The target is a bacterial killer protein.

Target sequence: MIGTFRSKALKRLWDKAQEKGIKGDHLGRVKAILSMLAAADALKDLNVPGFYLHSLPGRKPVRHSMRITGNWRITFEWSEGAADKIDYEDYH

Starting nanobody sequence: DVQLVESGGGLVQPGGSLRLSCAASGRSVSYLANGWFRQAPGKAREFVVAISIRGSTKDAVSLEGRFTISRDNAKNTVYLQINSLRPEDTAVYYCASAYLFNLSLFGNPSSIDYWGQGTLVTVSS

The two are predicted to dock like this:
Amino acid sequence: MIGTFRSKALKRLWDKAQEKGIKGDHLGRVKAILSMLAAADALKDLNVPGFYLHSLPGRKPVRHSMRITGNWRITFEWSEGAADKIDYEDYH
Amino acid sequence: DVQLVESGGGLVQPGGSLRLSCAASGRSVSYLANGWFRQAPGKAREFVVAISIRGSTKDAVSLEGRFTISRDNAKNTVYLQINSLRPEDTAVYYCASAYLFNLSLFGNPSSIDYWGQGTLVTVSS
Repeated sequence: MIGTFRSKALKRLWDKAQEKGIKGDHLGRVKAILSMLAAADALKDLNVPGFYLHSLPGRKPVRHSMRITGNWRITFEWSEGAADKIDYEDYH
Repeated sequence: DVQLVESGGGLVQPGGSLRLSCAASGRSVSYLANGWFRQAPGKAREFVVAISIRGSTKDAVSLEGRFTISRDNAKNTVYLQINSLRPEDTAVYYCASAYLFNLSLFGNPSSIDYWGQGTLVTVSS
């Protein structure tokens, strides 16, 4: 499920369909990832080919990553069936 | 890519019932919000009913609960049950899908990611 957002841009997109702050060529992929987070009951449900779900080392609490394109990621914490502190990050 | 194909349209009498089907391919309907719109001759396409990714539903208040959406994930199919049909329900009915959680956004056609080709429902007078 979708819990909380760290990214204000993702929150506006999810709540209001406002695209400001999201790169235009990312929009389809970002929407798909957010829909997967919304549909998932468990973290393993997000382990879909092509989305590259993995845990980020050294983070407290543990954060997970799903790939948009290039170095861009949706990142989040996962607890009790929900994604929290969902963020939109460039991993350069 | 998602493809949506509607079926089940036809001629019905007032007071009758009809069930429309929307077969999806390319992606599971469980990853999408799904819904129905309709367009009567000379009018704008209007929202009828939607079901969220998590299974909650929202309908157009003006339709008085006569329109019910359901989803069969195993068949990758979305259904519209139309009861107590009226002549003003005559329209082309469109299946629609979107990658969004908030059903209040589904009522805006510009929020829709995929459209079907439509199926005609005619209610005789």

Every structure and every effect on binding here is computed from a model's assessment of the interface, and none is measured.

## Design 1

Should Tyr31→Gln + Tyr99→Ser be adopted in the binder (numbering runs sequentially along each chain), the target is predicted to be held more weakly. The changes remove aromatic rings from CDR1 and CDR3, two of the binding loops. Neither this variant nor the starting nanobody docks convincingly, so contacts can't explain the difference. The start remains our baseline, the design to beat.

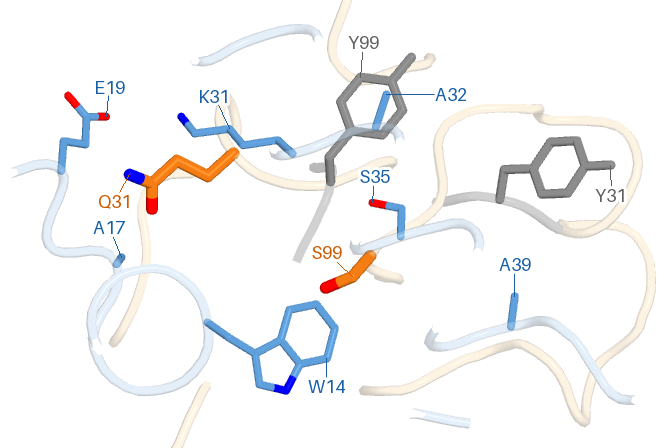
Tyr31→Gln + Tyr99→Ser, with old side chains in gray, new ones in orange, and target residues including Trp14, Lys31 and Ser35 in blue. Only one of the repeated predictions is pictured each time, with dashes for its possible hydrogen bonds; the text goes by what most predictions agree on, which may be fewer bonds.

## Design 2

In comparison to the baseline, the binder carrying Tyr31→Leu + Asn102→Lys shows a predicted gain in affinity. Now we have a credible complex. In CDR1, Leu31 brushes the target's helical residues Ser35, Met36 and Ala39. In CDR3, Lys102 rests against the target's Asp15 and forms a salt bridge with it. That charge pair may help fix the orientation, though the smaller residue at 31 could also contribute. Both changes enter the baseline.

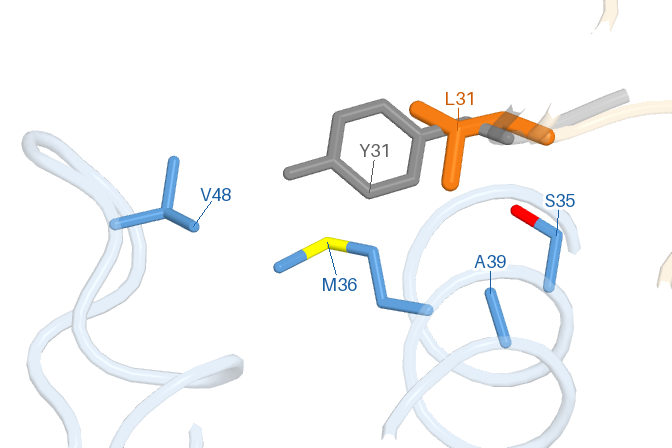
Tyr31→Leu, with the target's Ser35, Met36, Ala39 and Val48.

## Design 3

So here's the deal with the Arg54→Ile variant: it's predicted to bind far worse. Consider what this CDR2 arginine does on the target. It lies against Met1, hydrogen-bonds to the backbone of Ala38 and Ala39, and makes a salt bridge with Asp41. Isoleucine has neither the charge nor the side-chain donors, which probably explains why the model can no longer place the binder reliably.

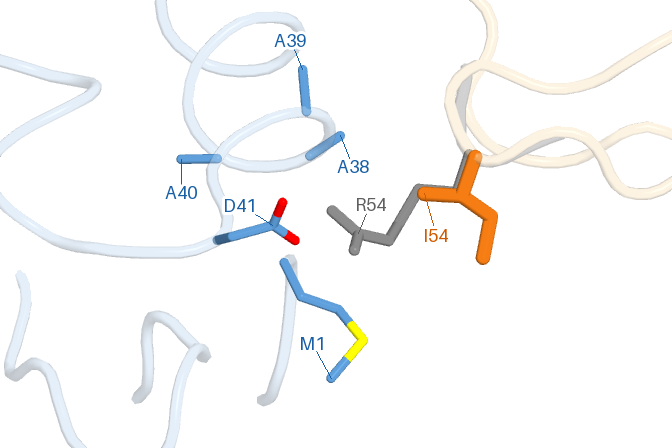
Arg54→Ile laid onto the earlier pose, with the target's Met1, Ala38, Ala39 and Asp41.

## Design 4

Should we adopt Tyr99→Met + Phe101→Arg, we can expect a much weaker hold on the target. In the baseline's CDR3, Tyr99 leans on the target's Lys31, and Phe101 on its Trp14. The variant has no dependable docking. Trading flat rings for flexible chains, one of them charged, may spoil that packing, but we can't divide the blame.

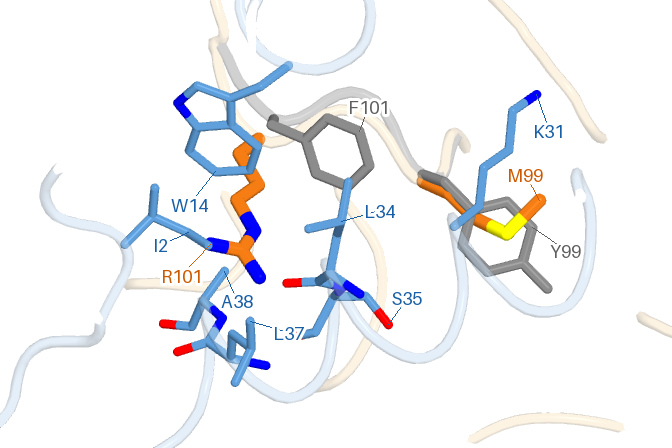
Tyr99→Met + Phe101→Arg overlaid on the earlier pose, with the target's Trp14, Lys31, Leu34 and Ser35.

## Design 5

Compared with the baseline, the binder carrying Lys102→Ile shows a large loss of computed affinity. Lysine reaches the target's Asp15 with a long chain and a positive tip. Isoleucine is short, branched and neutral, and with it the complex becomes uncertain. This change comes alone, so it suggests that lysine's reach, its charge or both matter here.

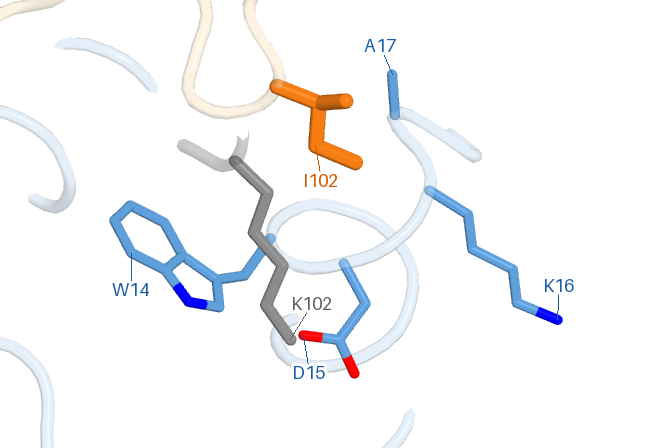
Lys102→Ile, with the target's Trp14, Asp15, Lys16 and Ala17.

## Design 6

Here's the deal with Ser111→Asn: the model says it binds better. Locally, there is little to explain why, since either residue at this CDR3 position only grazes the target's Ala17. Elsewhere, the binder's Tyr99 gains packing against the target's Ser35, so the effect may be indirect, through how the loop sits. Asn111 joins the baseline.

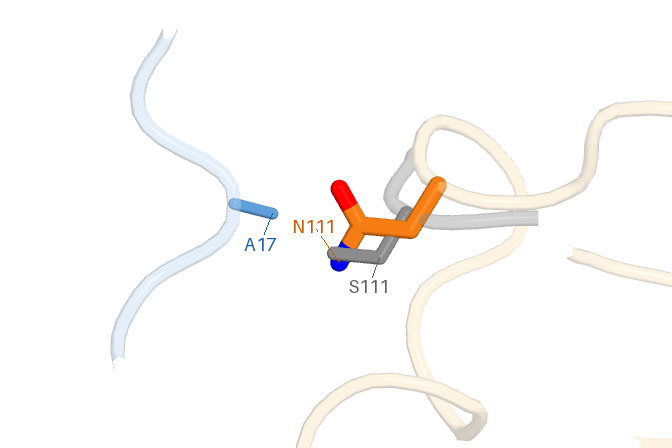
Ser111→Asn, with the target's Ala17.

## Design 7

Should Arg54→Lys + Lys102→Asn be adopted, the predicted grip is far weaker. Lysine keeps the positive charge at 54, but lacks the broad, flat head with which arginine engages both the target's Asp41 and the nearby backbone. Meanwhile, returning to asparagine at 102 shortens a side chain that rests on the target's Asp15. Either could be why no convincing complex emerges.

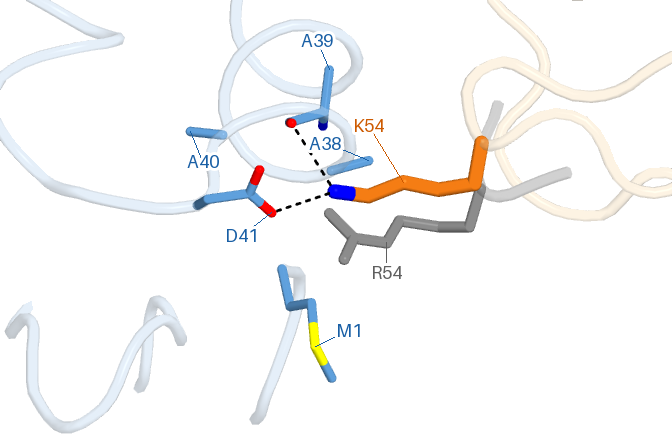
Arg54→Lys, with the target's Met1, Ala38, Ala39 and Asp41.

## Design 8

Against the baseline, the binder with Arg54→Ser + Leu100→Tyr shows a steep drop in predicted affinity. Its placement is unresolved. Leu100, in CDR3, only skims the target's Ala17, whereas serine looks much too short to replace arginine's bonds to the target's Ala38, Ala39 and Asp41. That makes position 54 the likelier cause, without clearing the tyrosine.

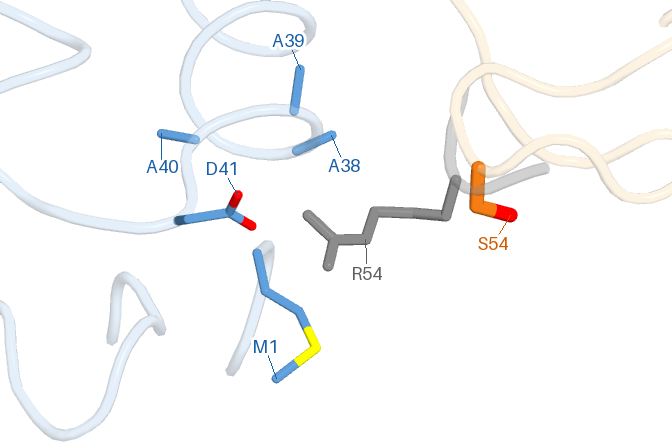
Arg54→Ser, with the target's Met1 and Ala38 through Asp41.

## Design 9

So here's the story with Ile53→Asp + Phe101→His: modelled binding is far worse. The baseline's Ile53, in CDR2, covers Ser35, Ala38 and Ala39 on the target helix, while its Phe101 meets the target's Trp14 and Ala38. These surfaces are largely nonpolar. Burying a charge or a more polar ring there is probably costly, and the variant finds no clear docking position.

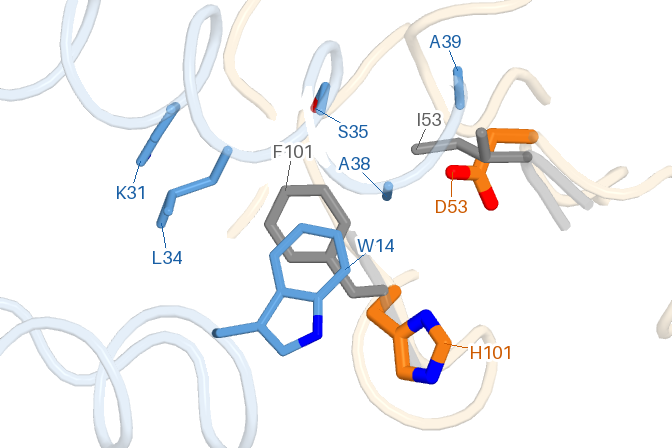
Ile53→Asp + Phe101→His, with the target's Trp14, Ser35, Ala38 and Ala39.

## Design 10

Should we take Ser30→Ile + Leu105→His, the target is expected to be held much more loosely. Ser30, in CDR1, hardly reaches the target's Ala39, while Leu105, in CDR3, lies against its Lys16. Lysine has a greasy stem beneath its charge, which may suit leucine better than histidine. Extra bulk at 30 could also hurt, and there's no trustworthy structure to settle it.

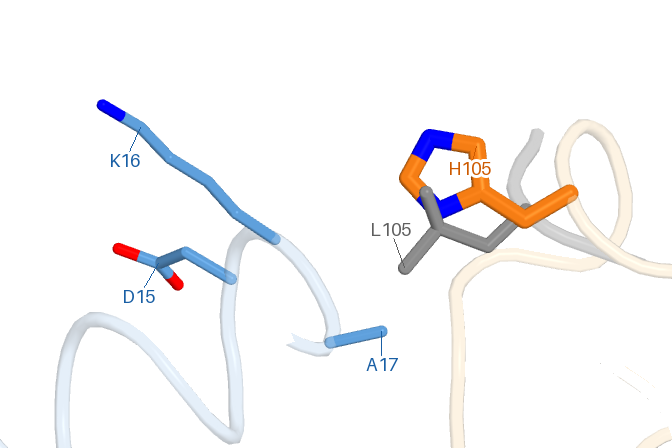
Leu105→His, with the target's Asp15, Lys16 and Ala17.

## Design 11

In comparison to the baseline, Arg54→Gln + Tyr99→Lys brings a large predicted loss of affinity. Glutamine can donate hydrogen bonds, but can't keep the salt bridge to the target's Asp41. The binder's Tyr99 spans the target's Lys31, Ala32 and Ser35, and lysine there would put like charges close together. Both are plausible reasons why the docking becomes unreliable.

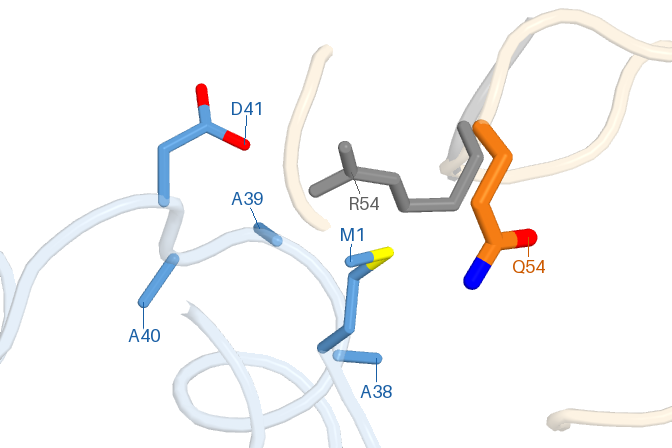
Arg54→Gln laid onto the earlier pose, with the target's Met1, Ala38, Ala39 and Asp41.

## Design 12

Here's the deal with the Arg27→Lys + Arg54→Tyr variant: it's computed to bind far worse. The CDR1 change preserves charge at a position with only a glancing contact to the target's Ala32. The CDR2 change offers the target's Asp41 a neutral ring in place of a charged partner. That seems the more damaging swap, although the variant's own contacts can't be read.

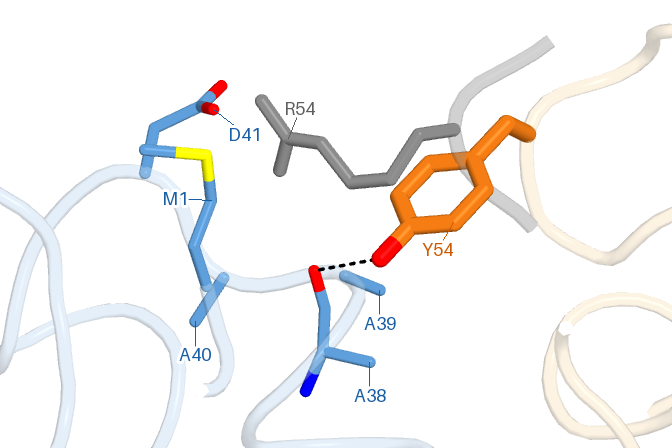
Arg54→Tyr, with the target's Met1 and Ala38 through Asp41.

## Design 13

Should Leu100→Lys + Phe101→Ile go in, the prediction is a far weaker hold. The baseline's Leu100 sits lightly by the target's Ala17, and its Phe101 presses on the target's Trp14 and Ala38. Isoleucine is still hydrophobic, yet the model loses track of the complex. Perhaps the ring's shape matters, or perhaps the new charge next door disturbs the loop.

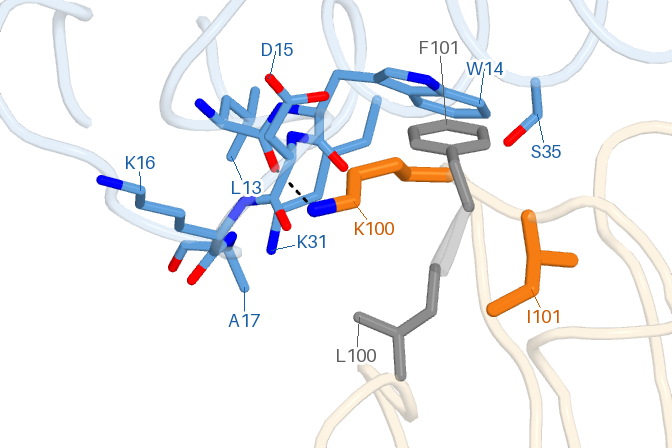
Leu100→Lys + Phe101→Ile, with the target's Trp14, Ala17, Lys31 and Ser35.

## Design 14

Relative to the baseline, the binder carrying Leu105→Tyr shows a sharp fall in modelled affinity. Leucine nestles against the target's Lys16, and replacing it is enough to leave the docking in doubt. This spot seems to prefer an aliphatic side chain to a rigid, partly polar ring, which also fits the earlier result with histidine.

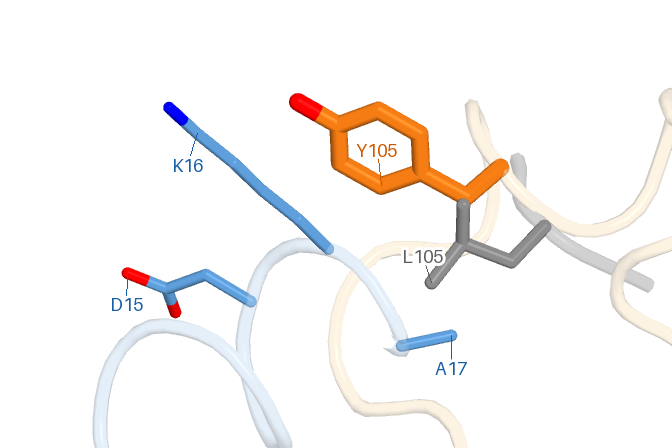
Leu105→Tyr, with the target's Asp15, Lys16 and Ala17.

## Design 15

So here's how Tyr99→Arg + Asp113→Asn fares: predicted binding is much worse. Both CDR3 residues engage the target's Lys31 in the baseline, Tyr99 by packing and Asp113 through a salt bridge. The changes remove a negative partner and add a positive neighbour, possibly turning attraction into repulsion. No reliable arrangement remains.

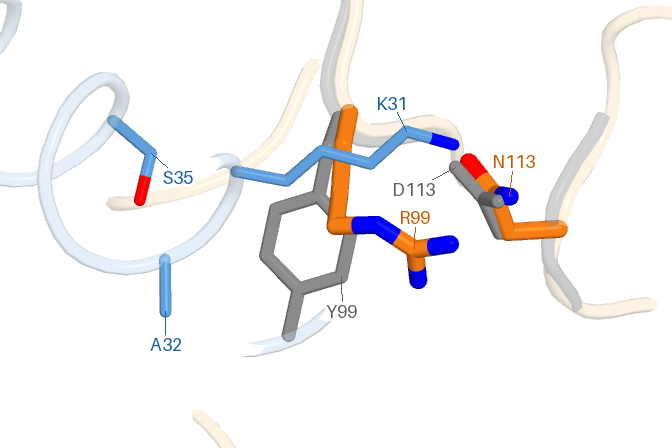
Tyr99→Arg + Asp113→Asn overlaid on the earlier pose, with the target's Lys31, Ala32 and Ser35.

## Design 16

Should Arg27→Val + Ser104→Gly be adopted, the target is predicted to be held far more tightly. Yet valine gives up arginine's faint touch on the target's Ala32, and position 104, in CDR3, has no lasting contact before or after.

The packing shifts elsewhere. The binder's Leu31, Arg54 and Lys102 now settle against the target's Ser35, Ala38 and Trp14, respectively, while its Tyr99 and Phe101 ease off the target's Ala32 and Ala38. Glycine's backbone freedom might let CDR3 fit better, or valine might reposition CDR1. We carry both forward.

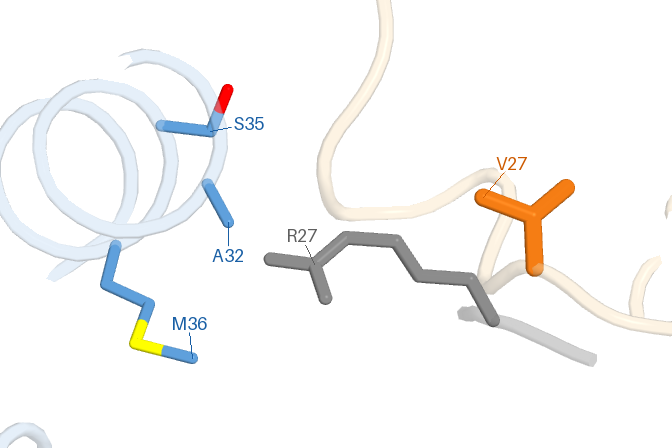
Arg27→Val, with the target's Ala32, Ser35 and Met36.

## Design 17

Compared with this new baseline, the binder carrying Ser30→Tyr + Arg54→Glu shows a large loss of predicted affinity. Glutamate would face the target's Asp41 with a like charge, and can't donate arginine's hydrogen bonds to the backbone. Tyrosine adds bulk where serine only brushes the target's Ala39. The charge reversal is the likelier reason the complex becomes ill-defined.

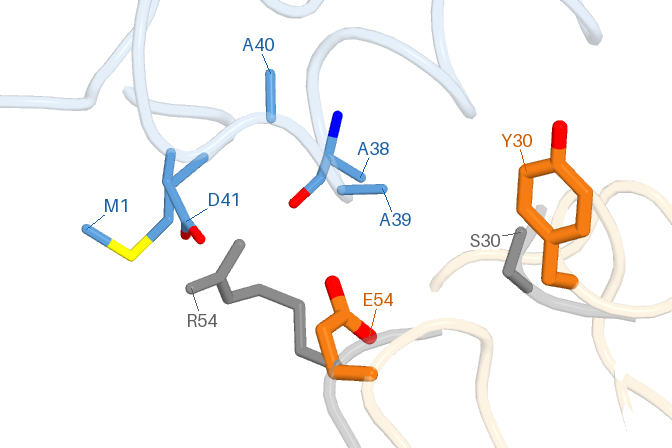
Ser30→Tyr + Arg54→Glu, with the target's Met1, Ala38, Ala39 and Asp41.

## Design 18

Here's the deal with Leu31→Met + Arg54→Glu: it's expected to bind far worse. The binder's Leu31 rests on the target's Ser35 and makes a backbone hydrogen bond to it. Methionine could in principle do both, but the variant can't be placed with confidence. Since the charge reversal at 54 could account for the whole loss, we learn little about methionine.

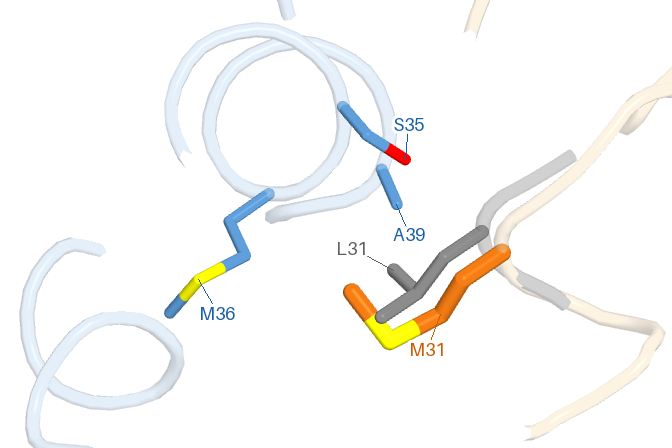
Leu31→Met, with the target's Ser35, Met36 and Ala39.

## Design 19

Should we adopt Ile53→Leu + Lys102→Asp, the computed hold is much weaker. Leucine keeps position 53 nonpolar, but presents a different shape to the target's Ser35, Ala38 and Ala39. Aspartate replaces a lysine lying along the target's Trp14 and Asp15, bringing two acids together. Repulsion is a reasonable guess, though the docking is too uncertain to check.

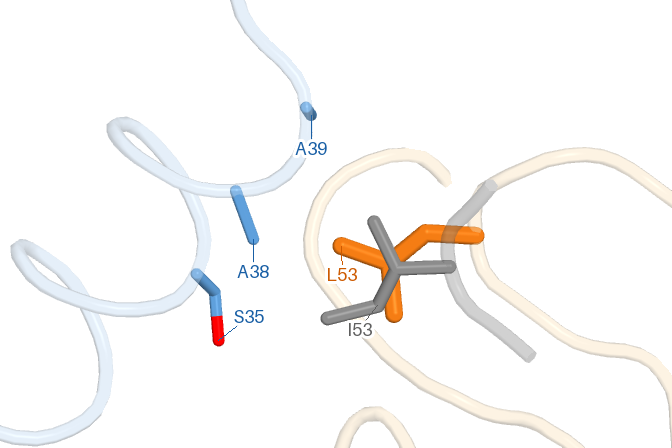
Ile53→Leu, with the target's Ser35, Ala38 and Ala39.

## What this target wants

The best design overall is design 16, which carries Arg27→Val + Tyr31→Leu + Asn102→Lys + Ser104→Gly + Ser111→Asn. It is predicted to bind far better than the start, with a confidently modelled interface.

Final sequence: DVQLVESGGGLVQPGGSLRLSCAASGVSVSLLANGWFRQAPGKAREFVVAISIRGSTKDAVSLEGRFTISRDNAKNTVYLQINSLRPEDTAVYYCASAYLFKLGLFGNPSNIDYWGQGTLVTVSS

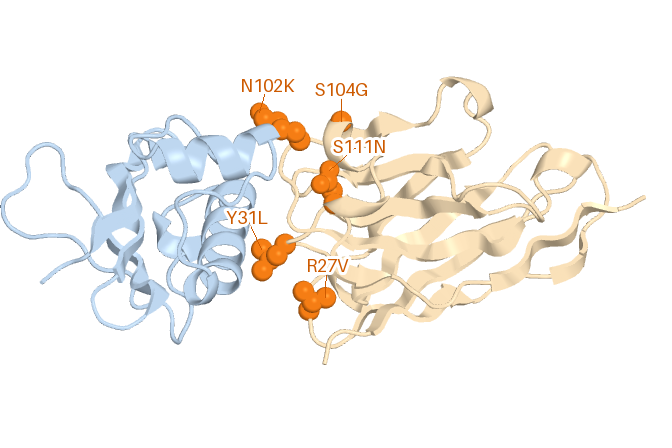
The whole final complex, with the target in pale blue, the binder in pale orange, and side chains that differ from the start as orange spheres.

The predictions most clearly favor three binder residues, each tested by a lone substitution. Arg54 supplies positive charge for the target's Asp41 and hydrogen bonds for the backbone at the end of its helix. Lys102 supplies a long, positive side chain along the target's Trp14 and Asp15, although the final model shows packing there without the earlier salt bridge. Leu105 supplies an aliphatic surface for the target's Lys16.

With evidence only from paired changes, they also favor nonpolar Leu31 and Ile53 against the target helix around Ser35, and aromatic Phe101 against the target's Trp14, Leu34 and Ser35. Aromatic Tyr99 and acidic Asp113 together hold the target's Lys31. The binder's Val27, Gly104 and Asn111 are worth keeping too, despite making little or no contact.

What the predictions disfavor is replacing the binder's Arg54, putting a short neutral or acidic residue at 102, or placing a ring at 105. More tentatively, they argue against an acid at 53, a positive charge at 99, and giving up the aromatic side chains at 99 and 101.